The starting design was a nanobody modelled against a DUF302 domain-containing protein from Bacteroidota, with CDR2 lying along a target helix and CDR3 running beside a strand.

Target sequence: MNANRLIIEHVSPYDVTTTVEKLVAVATLKEWQNPAIHNLQQSLAKAGKEVLPVQVIEICKPEYSGKMLEKSDERIVSVMMPCRISVYEKEDGKTYVALLNMVDMVTGLSPVALEAISGATKESMEIVKSVIGPF

Starting nanobody: QVQLQESGGGLVQAGGSLRLSCAASGSTSGITLYGWYRQAPGKQRELVAVIHGGVTAYADSVKGRFTISRDNAKNTVYLQMDSLRPEDTAVYYCNAQELYGNPKSYWGQGTQVTVSS

Residues are numbered sequentially along each chain, not by an antibody scheme. The binder's framework Leu47 and CDR2 residues Val50, His52, Gly54 and Val55 covered the target helix from Glu21 to Leu29. In CDR3, Gln97, Leu99, Tyr100 and Pro103 met target Pro35, Ala36, Ile37, Asn39 and Gln55. Every structure here, and every gain, loss or tie, was computed rather than measured.

The first mutant was Val55→Thr + Glu98→Ile. Val55 had rested on target Glu21 and Lys22, while Glu98 in CDR3 had no lasting contact. Predicted binding was improved, and the pair entered the baseline, the best design so far. Thr55 kept those neighbours and added target Ala25, while Ile98 stayed off the interface. Neither mutation could be credited separately.

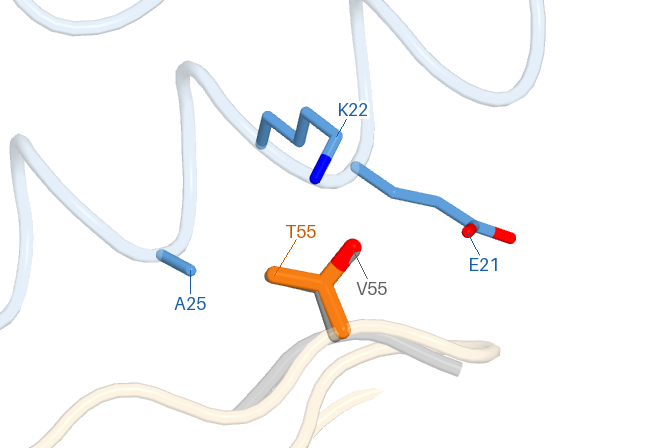
Val55→Thr beside target Glu21, Lys22 and Ala25, with the old side chain gray, the new one orange and target residues blue. These views use one predicted model apiece and draw its polar contacts as dashes; a bond that most other predictions lack is treated as absent in the text.

Gly53→Leu + Pro103→Gly changed a CDR2 glycine that grazed target Glu21 and the proline lying against target Ala36. The mutant came out far behind in the prediction. Leu53 reached target Glu21, but the backbone of binder Gly54 lost its hydrogen bond to that residue. Gly103 left target Ala36, and Tyr100 left target Asn39. Removing one glycine and introducing another may have disturbed both loops.

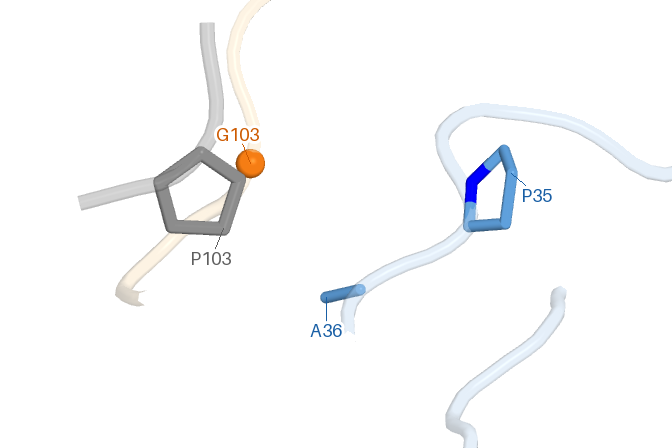
Pro103→Gly with target Pro35 and Ala36.

In Ala57→Arg + Pro103→Ile, the proline on target Ala36 was replaced along with a CDR2 alanine that brushed target Ala25 and Leu29. Predicted binding was much weaker. The mutant could not be placed reliably, so no contacts explained the result.

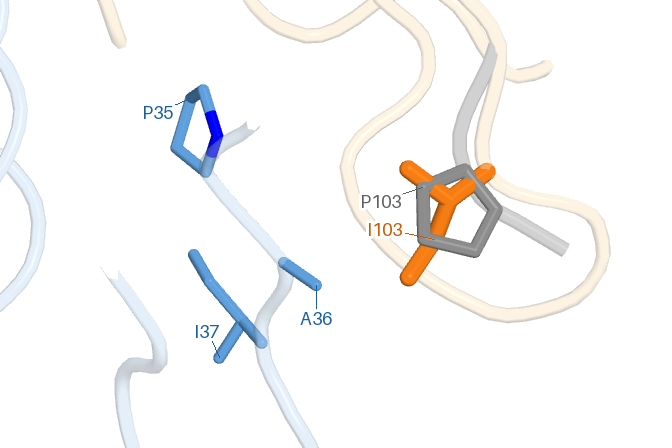
Pro103→Ile, overlaid on the baseline pose, near target Pro35, Ala36 and Ile37.

Thr32→Ser + Leu33→Met altered CDR1, where Thr32 had no stable contact and Leu33 only skimmed target Val24 and Thr28. The pair was predicted to boost binding and was carried forward. Met33 settled against both target residues, and binder Ala57 against target Leu29. Methionine's longer, flexible chain plausibly closed a gap, although Ser32 may have contributed.

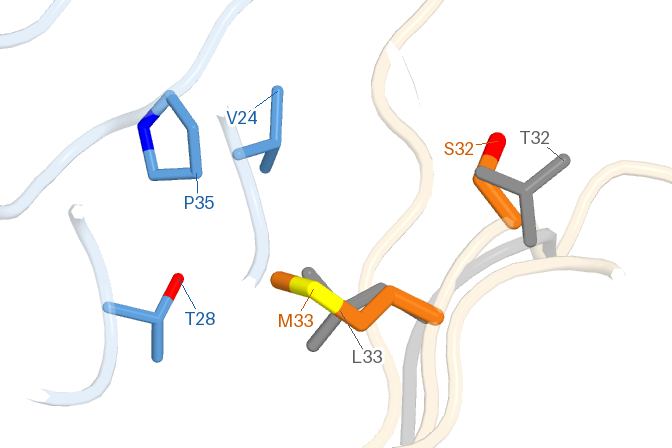
Thr32→Ser + Leu33→Met with target Val24, Thr28 and Pro35.

Next came Gln97→Glu + Leu99→Ile. Both original residues touched target Pro35, and Leu99 also met target Ile37 through its side chain and a hydrogen bond between backbones. Predicted binding was sharply reduced. No dependable pose emerged to show whether the new charge or the altered branching mattered more.

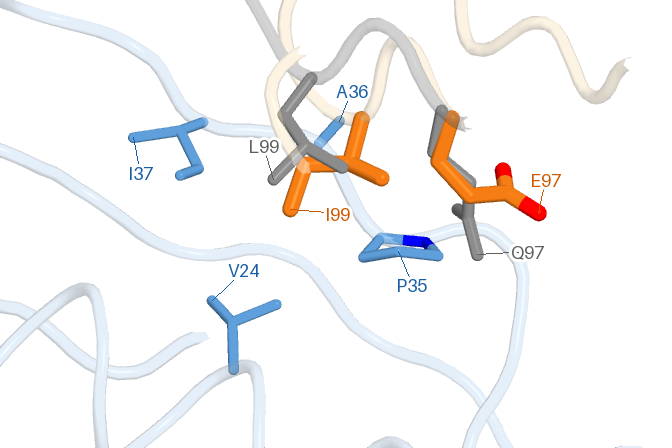
Gln97→Glu + Leu99→Ile, overlaid on the baseline pose, near target Val24, Pro35, Ala36 and Ile37.

Lys104→Glu reversed the charge of a CDR3 residue with no persistent target contact. Predicted binding was essentially unchanged, and the baseline kept lysine. Glu104 also stayed clear of the target, probably explaining why charge mattered little there.

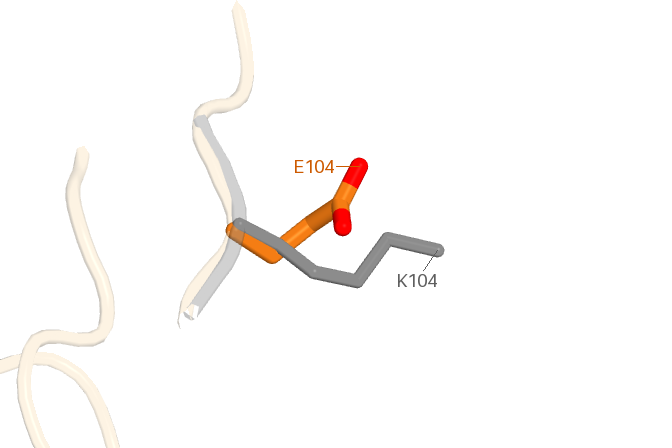
Lys104→Glu, with no target residue near enough to draw.

Leu99→Pro + Tyr100→Arg replaced the leucine on target Pro35 and Ile37 and the tyrosine that lay across target Ile37, Asn39 and Gln55, hydrogen-bonding to the last. This mutant was expected to be a far weaker binder. Pro99 retained the contact and backbone bond with target Ile37 but lost Pro35, and Arg100 scarcely reached Ile37. Backbone pairing was apparently insufficient without the surrounding side-chain packing.

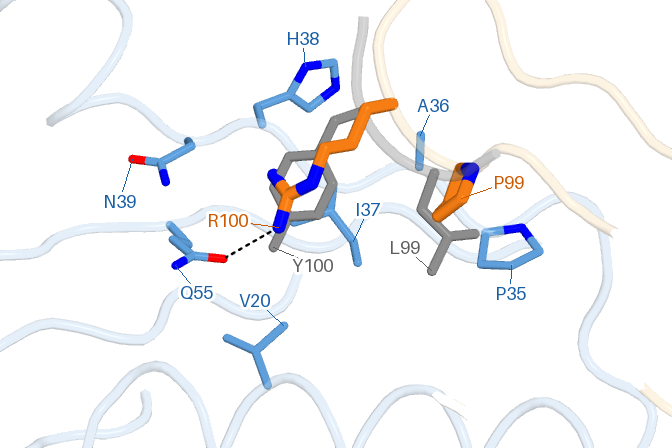
Leu99→Pro + Tyr100→Arg with target residues including Pro35, Ile37, Asn39 and Gln55.

Leu99→Ile was then made alone, at the position touching target Pro35 and Ile37. It came out behind in the prediction. Ile99 preserved those contacts and the backbone bond, but binder Met33 lost target Thr28. Isoleucine branches nearer the backbone than leucine, and that shape may have shifted the neighbouring packing.

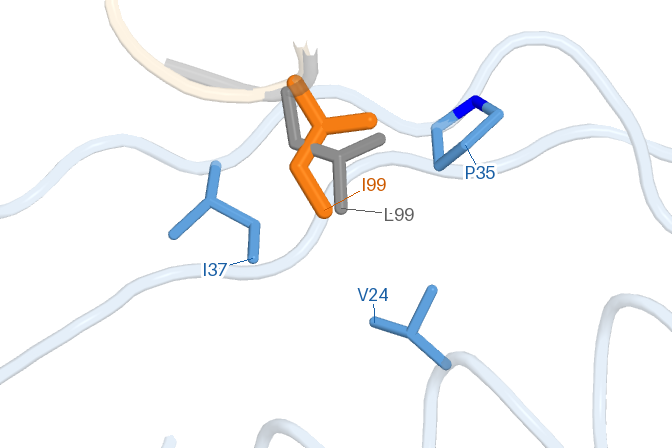
Leu99→Ile with target Val24, Pro35 and Ile37.

Thr55→Val + Ala57→Leu changed the threonine on target Glu21 and Lys22 and the alanine on target Leu29. The prediction put it level with the baseline, which was retained. Val55 had the same partners as threonine, while Leu57 exchanged target Leu29 for Ala25 and Val26, perhaps an even trade of hydrophobic contacts.

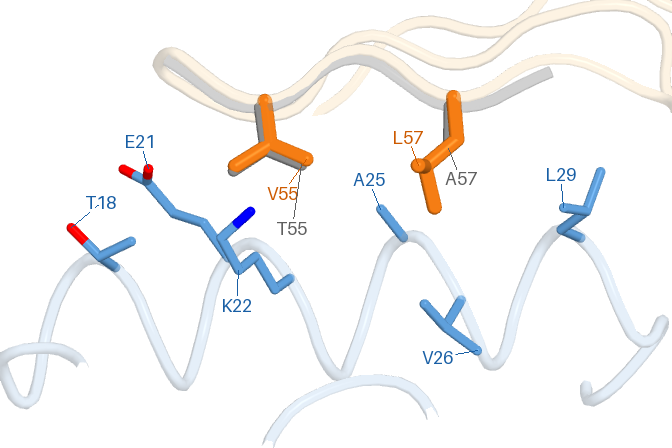
Thr55→Val + Ala57→Leu with target residues including Glu21, Lys22, Ala25, Val26 and Leu29.

Thr55→Ile + Leu99→Ile altered the residues facing target Glu21 and Lys22, and Pro35 and Ile37, respectively. Together they were predicted to diminish binding greatly. Both isoleucines kept those partners, but binder Met33 lost target Thr28, Tyr100 lost target Asn39, and His52 lost its hydrogen bond to the backbone of target Glu21. The drop exceeded that of Leu99→Ile alone, suggesting that the bulkier Ile55 added strain.

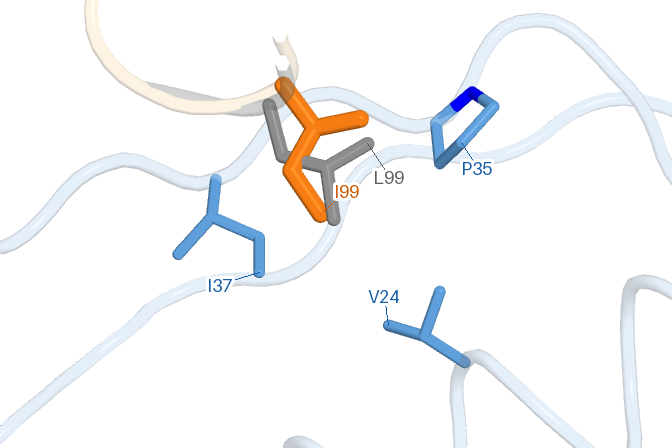
Leu99→Ile in this double mutant, with target Val24, Pro35 and Ile37.

In Gly53→Ser + Leu99→Ile, the glycine at the edge of target Glu21 changed along with the leucine on target Pro35 and Ile37. Predicted binding was far weaker. Ile99 held its contacts, and Ser53 hydrogen-bonded to target Glu21 while Gly54 ceased to. Binder Ala57 gained target Ala25, but Tyr100 no longer packed against target Asn39 or Gln55. The new hydrogen bond seemed to come at the expense of the existing fit.

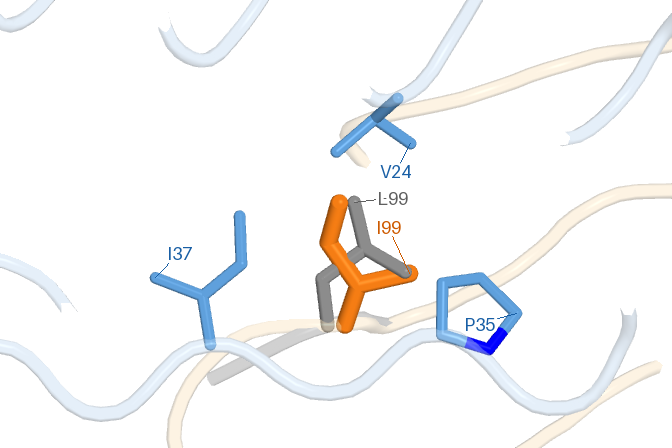
The Leu99→Ile mutation of this pair beside target Val24, Pro35 and Ile37.

Ala57→Met + Leu99→Tyr enlarged the residue on target Leu29 and the one on target Pro35 and Ile37. Predicted binding was reduced. Met57 spread to target Lys22, Ala25 and Val26, and Tyr99 added target Val24. However, binder Met33, Thr55 and Gln97 lost their packing on target Val24, Glu21 and Pro35, respectively, so the larger side chains may have crowded out their neighbours.

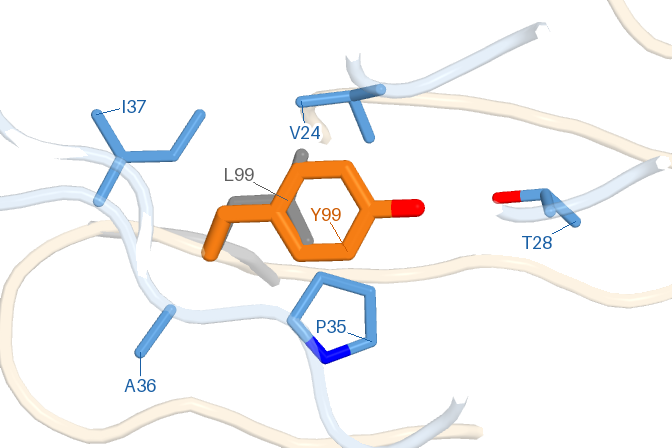
Leu99→Tyr with target Val24, Thr28, Pro35, Ala36 and Ile37.

His52→Phe replaced a histidine that lay on target Glu21 and Val24 and hydrogen-bonded to the Glu21 backbone. The mutant came out ahead in the prediction and became the baseline. Phe52 gave up that bond, kept both neighbours and reached target Ile37. Binder Thr55 gained a hydrogen bond to target Glu21, while Gln97 eased away from target Pro35. A nonpolar ring probably suited the hydrophobic surface between helix and strand better than histidine did.

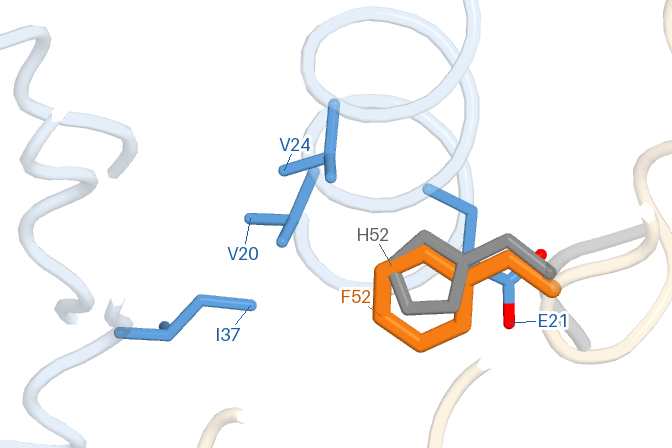
His52→Phe with target Val20, Glu21, Val24 and Ile37.

Ala57→Leu + Gln97→Arg changed the alanine on target Leu29 and a glutamine now only grazing target Pro35. Predicted binding stayed about the same, and neither was kept. Leu57 again moved to target Ala25 and Val26, and Arg97 leaned on target Pro35, with no evident net benefit.

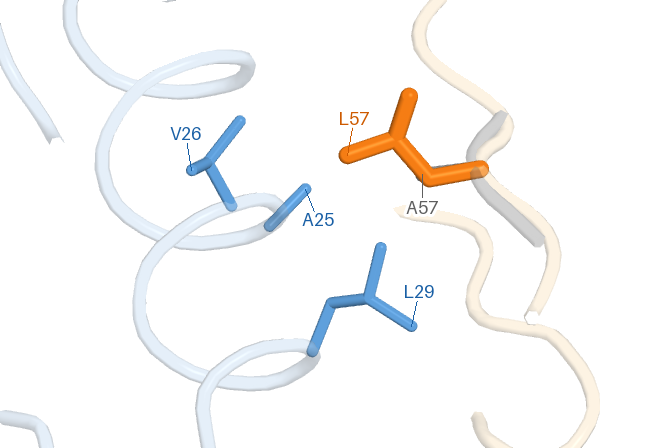
Ala57→Leu with target Ala25, Val26 and Leu29.

Gln97→Leu + Tyr100→His replaced that same glutamine and the tyrosine spanning target Ile37, Asn39 and Gln55. A much weaker binder was expected. Leu97 remained marginal at target Pro35, and His100 kept only target Ile37. Its shorter side chain probably could not reach the polar residues that tyrosine had engaged.

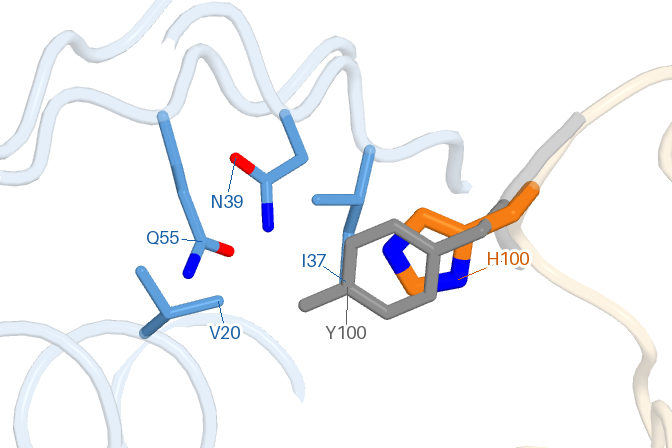
Tyr100→His with target Val20, Ile37, Asn39 and Gln55.

Leu99→Ile + Tyr100→Ile changed the pair covering target Pro35, Ile37, Asn39 and Gln55. It was predicted to diminish binding. Ile99 added target Ala36 and binder Gln97 regained target Pro35, but Ile100 touched only target Ile37. The extra packing apparently did not make up for losing leucine's shape and tyrosine's reach and hydroxyl.

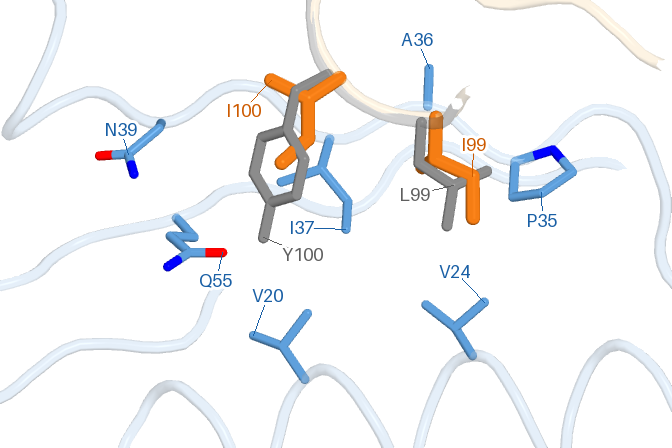
Leu99→Ile + Tyr100→Ile with target residues including Pro35, Ala36, Ile37, Asn39 and Gln55.

Thr55→Trp put a large ring where threonine had touched target Glu21 and Lys22 and hydrogen-bonded to the glutamate. Predicted binding was weaker. Trp55 kept both neighbours without that bond, so its bulk seemed to bring nothing in return.

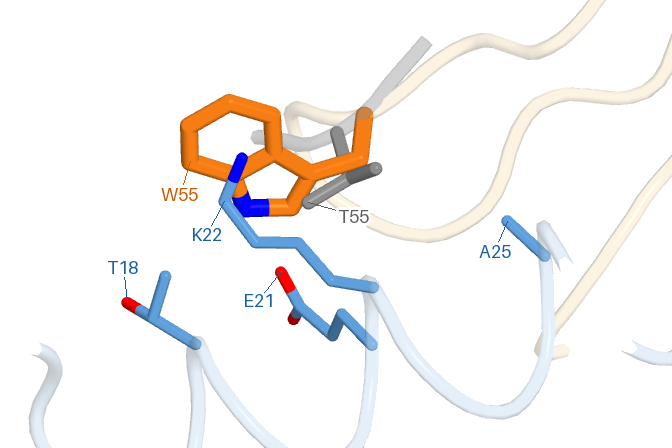
Thr55→Trp with target Thr18, Glu21, Lys22 and Ala25.

Gly53→Tyr added a side chain where glycine had lightly touched target Glu21. This mutant fell behind in the prediction. Tyr53 lay against the glutamate, but binder Gly54 lost its backbone bond to it, as in the Leu53 and Ser53 mutants. Glycine probably allowed the loop shape that this bond required.

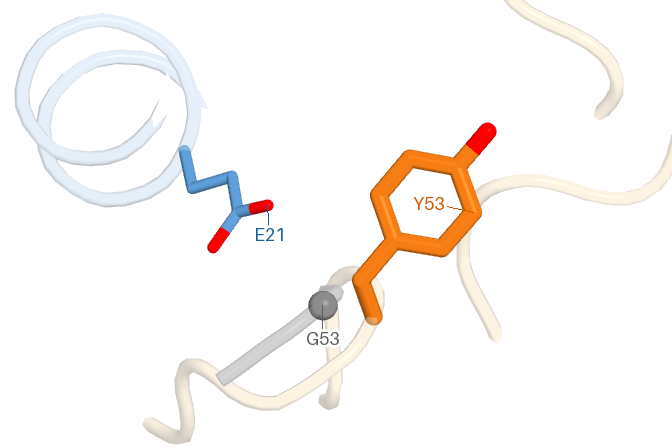
Gly53→Tyr beside target Glu21.

The best design overall carried Thr32→Ser + Leu33→Met + His52→Phe + Val55→Thr + Glu98→Ile. Its predicted binding was far stronger than that of the starting nanobody, and its interface was modelled with confidence.

Final nanobody: QVQLQESGGGLVQAGGSLRLSCAASGSTSGISMYGWYRQAPGKQRELVAVIFGGTTAYADSVKGRFTISRDNAKNTVYLQMDSLRPEDTAVYYCNAQILYGNPKSYWGQGTQVTVSS

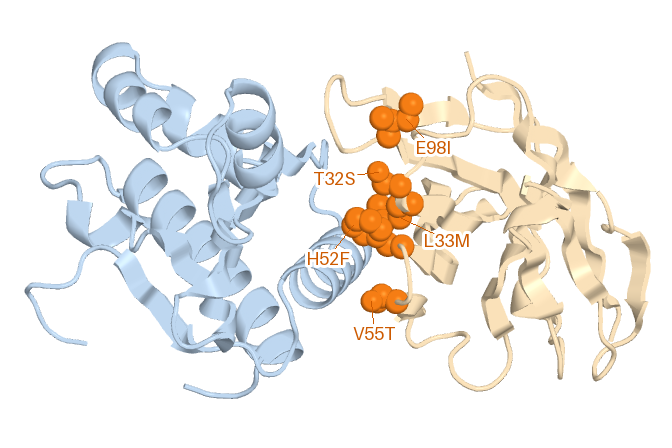
The final complex, with the target pale blue, the binder pale orange and side chains that differ from the start as orange spheres.

Along the target helix, the predictions favored nonpolar cover: binder Phe52 bridging target Val24 and Ile37, and Met33, introduced with Ser32, on target Val24 and Thr28. Binder Leu47 and Val50 completed this surface but were never varied. Around target Glu21 they favored a compact loop, with Gly53 preserving the Gly54 backbone bond and a small residue such as threonine or valine at binder position 55. Along the strand they favored Leu99, paired by its backbone with target Ile37, and Tyr100, long enough to hydrogen-bond to target Gln55. Binder Pro103 on target Ala36 also seemed worth keeping, though it and Tyr100 were changed only in double mutants.

The changes to avoid, by these predictions, were a side chain at binder position 53, bulk at 55, and replacement of Leu99, even by its isomer. Larger residues at 57 brought no predicted gain in the pairs tried, and new contacts often failed to help when they displaced existing ones.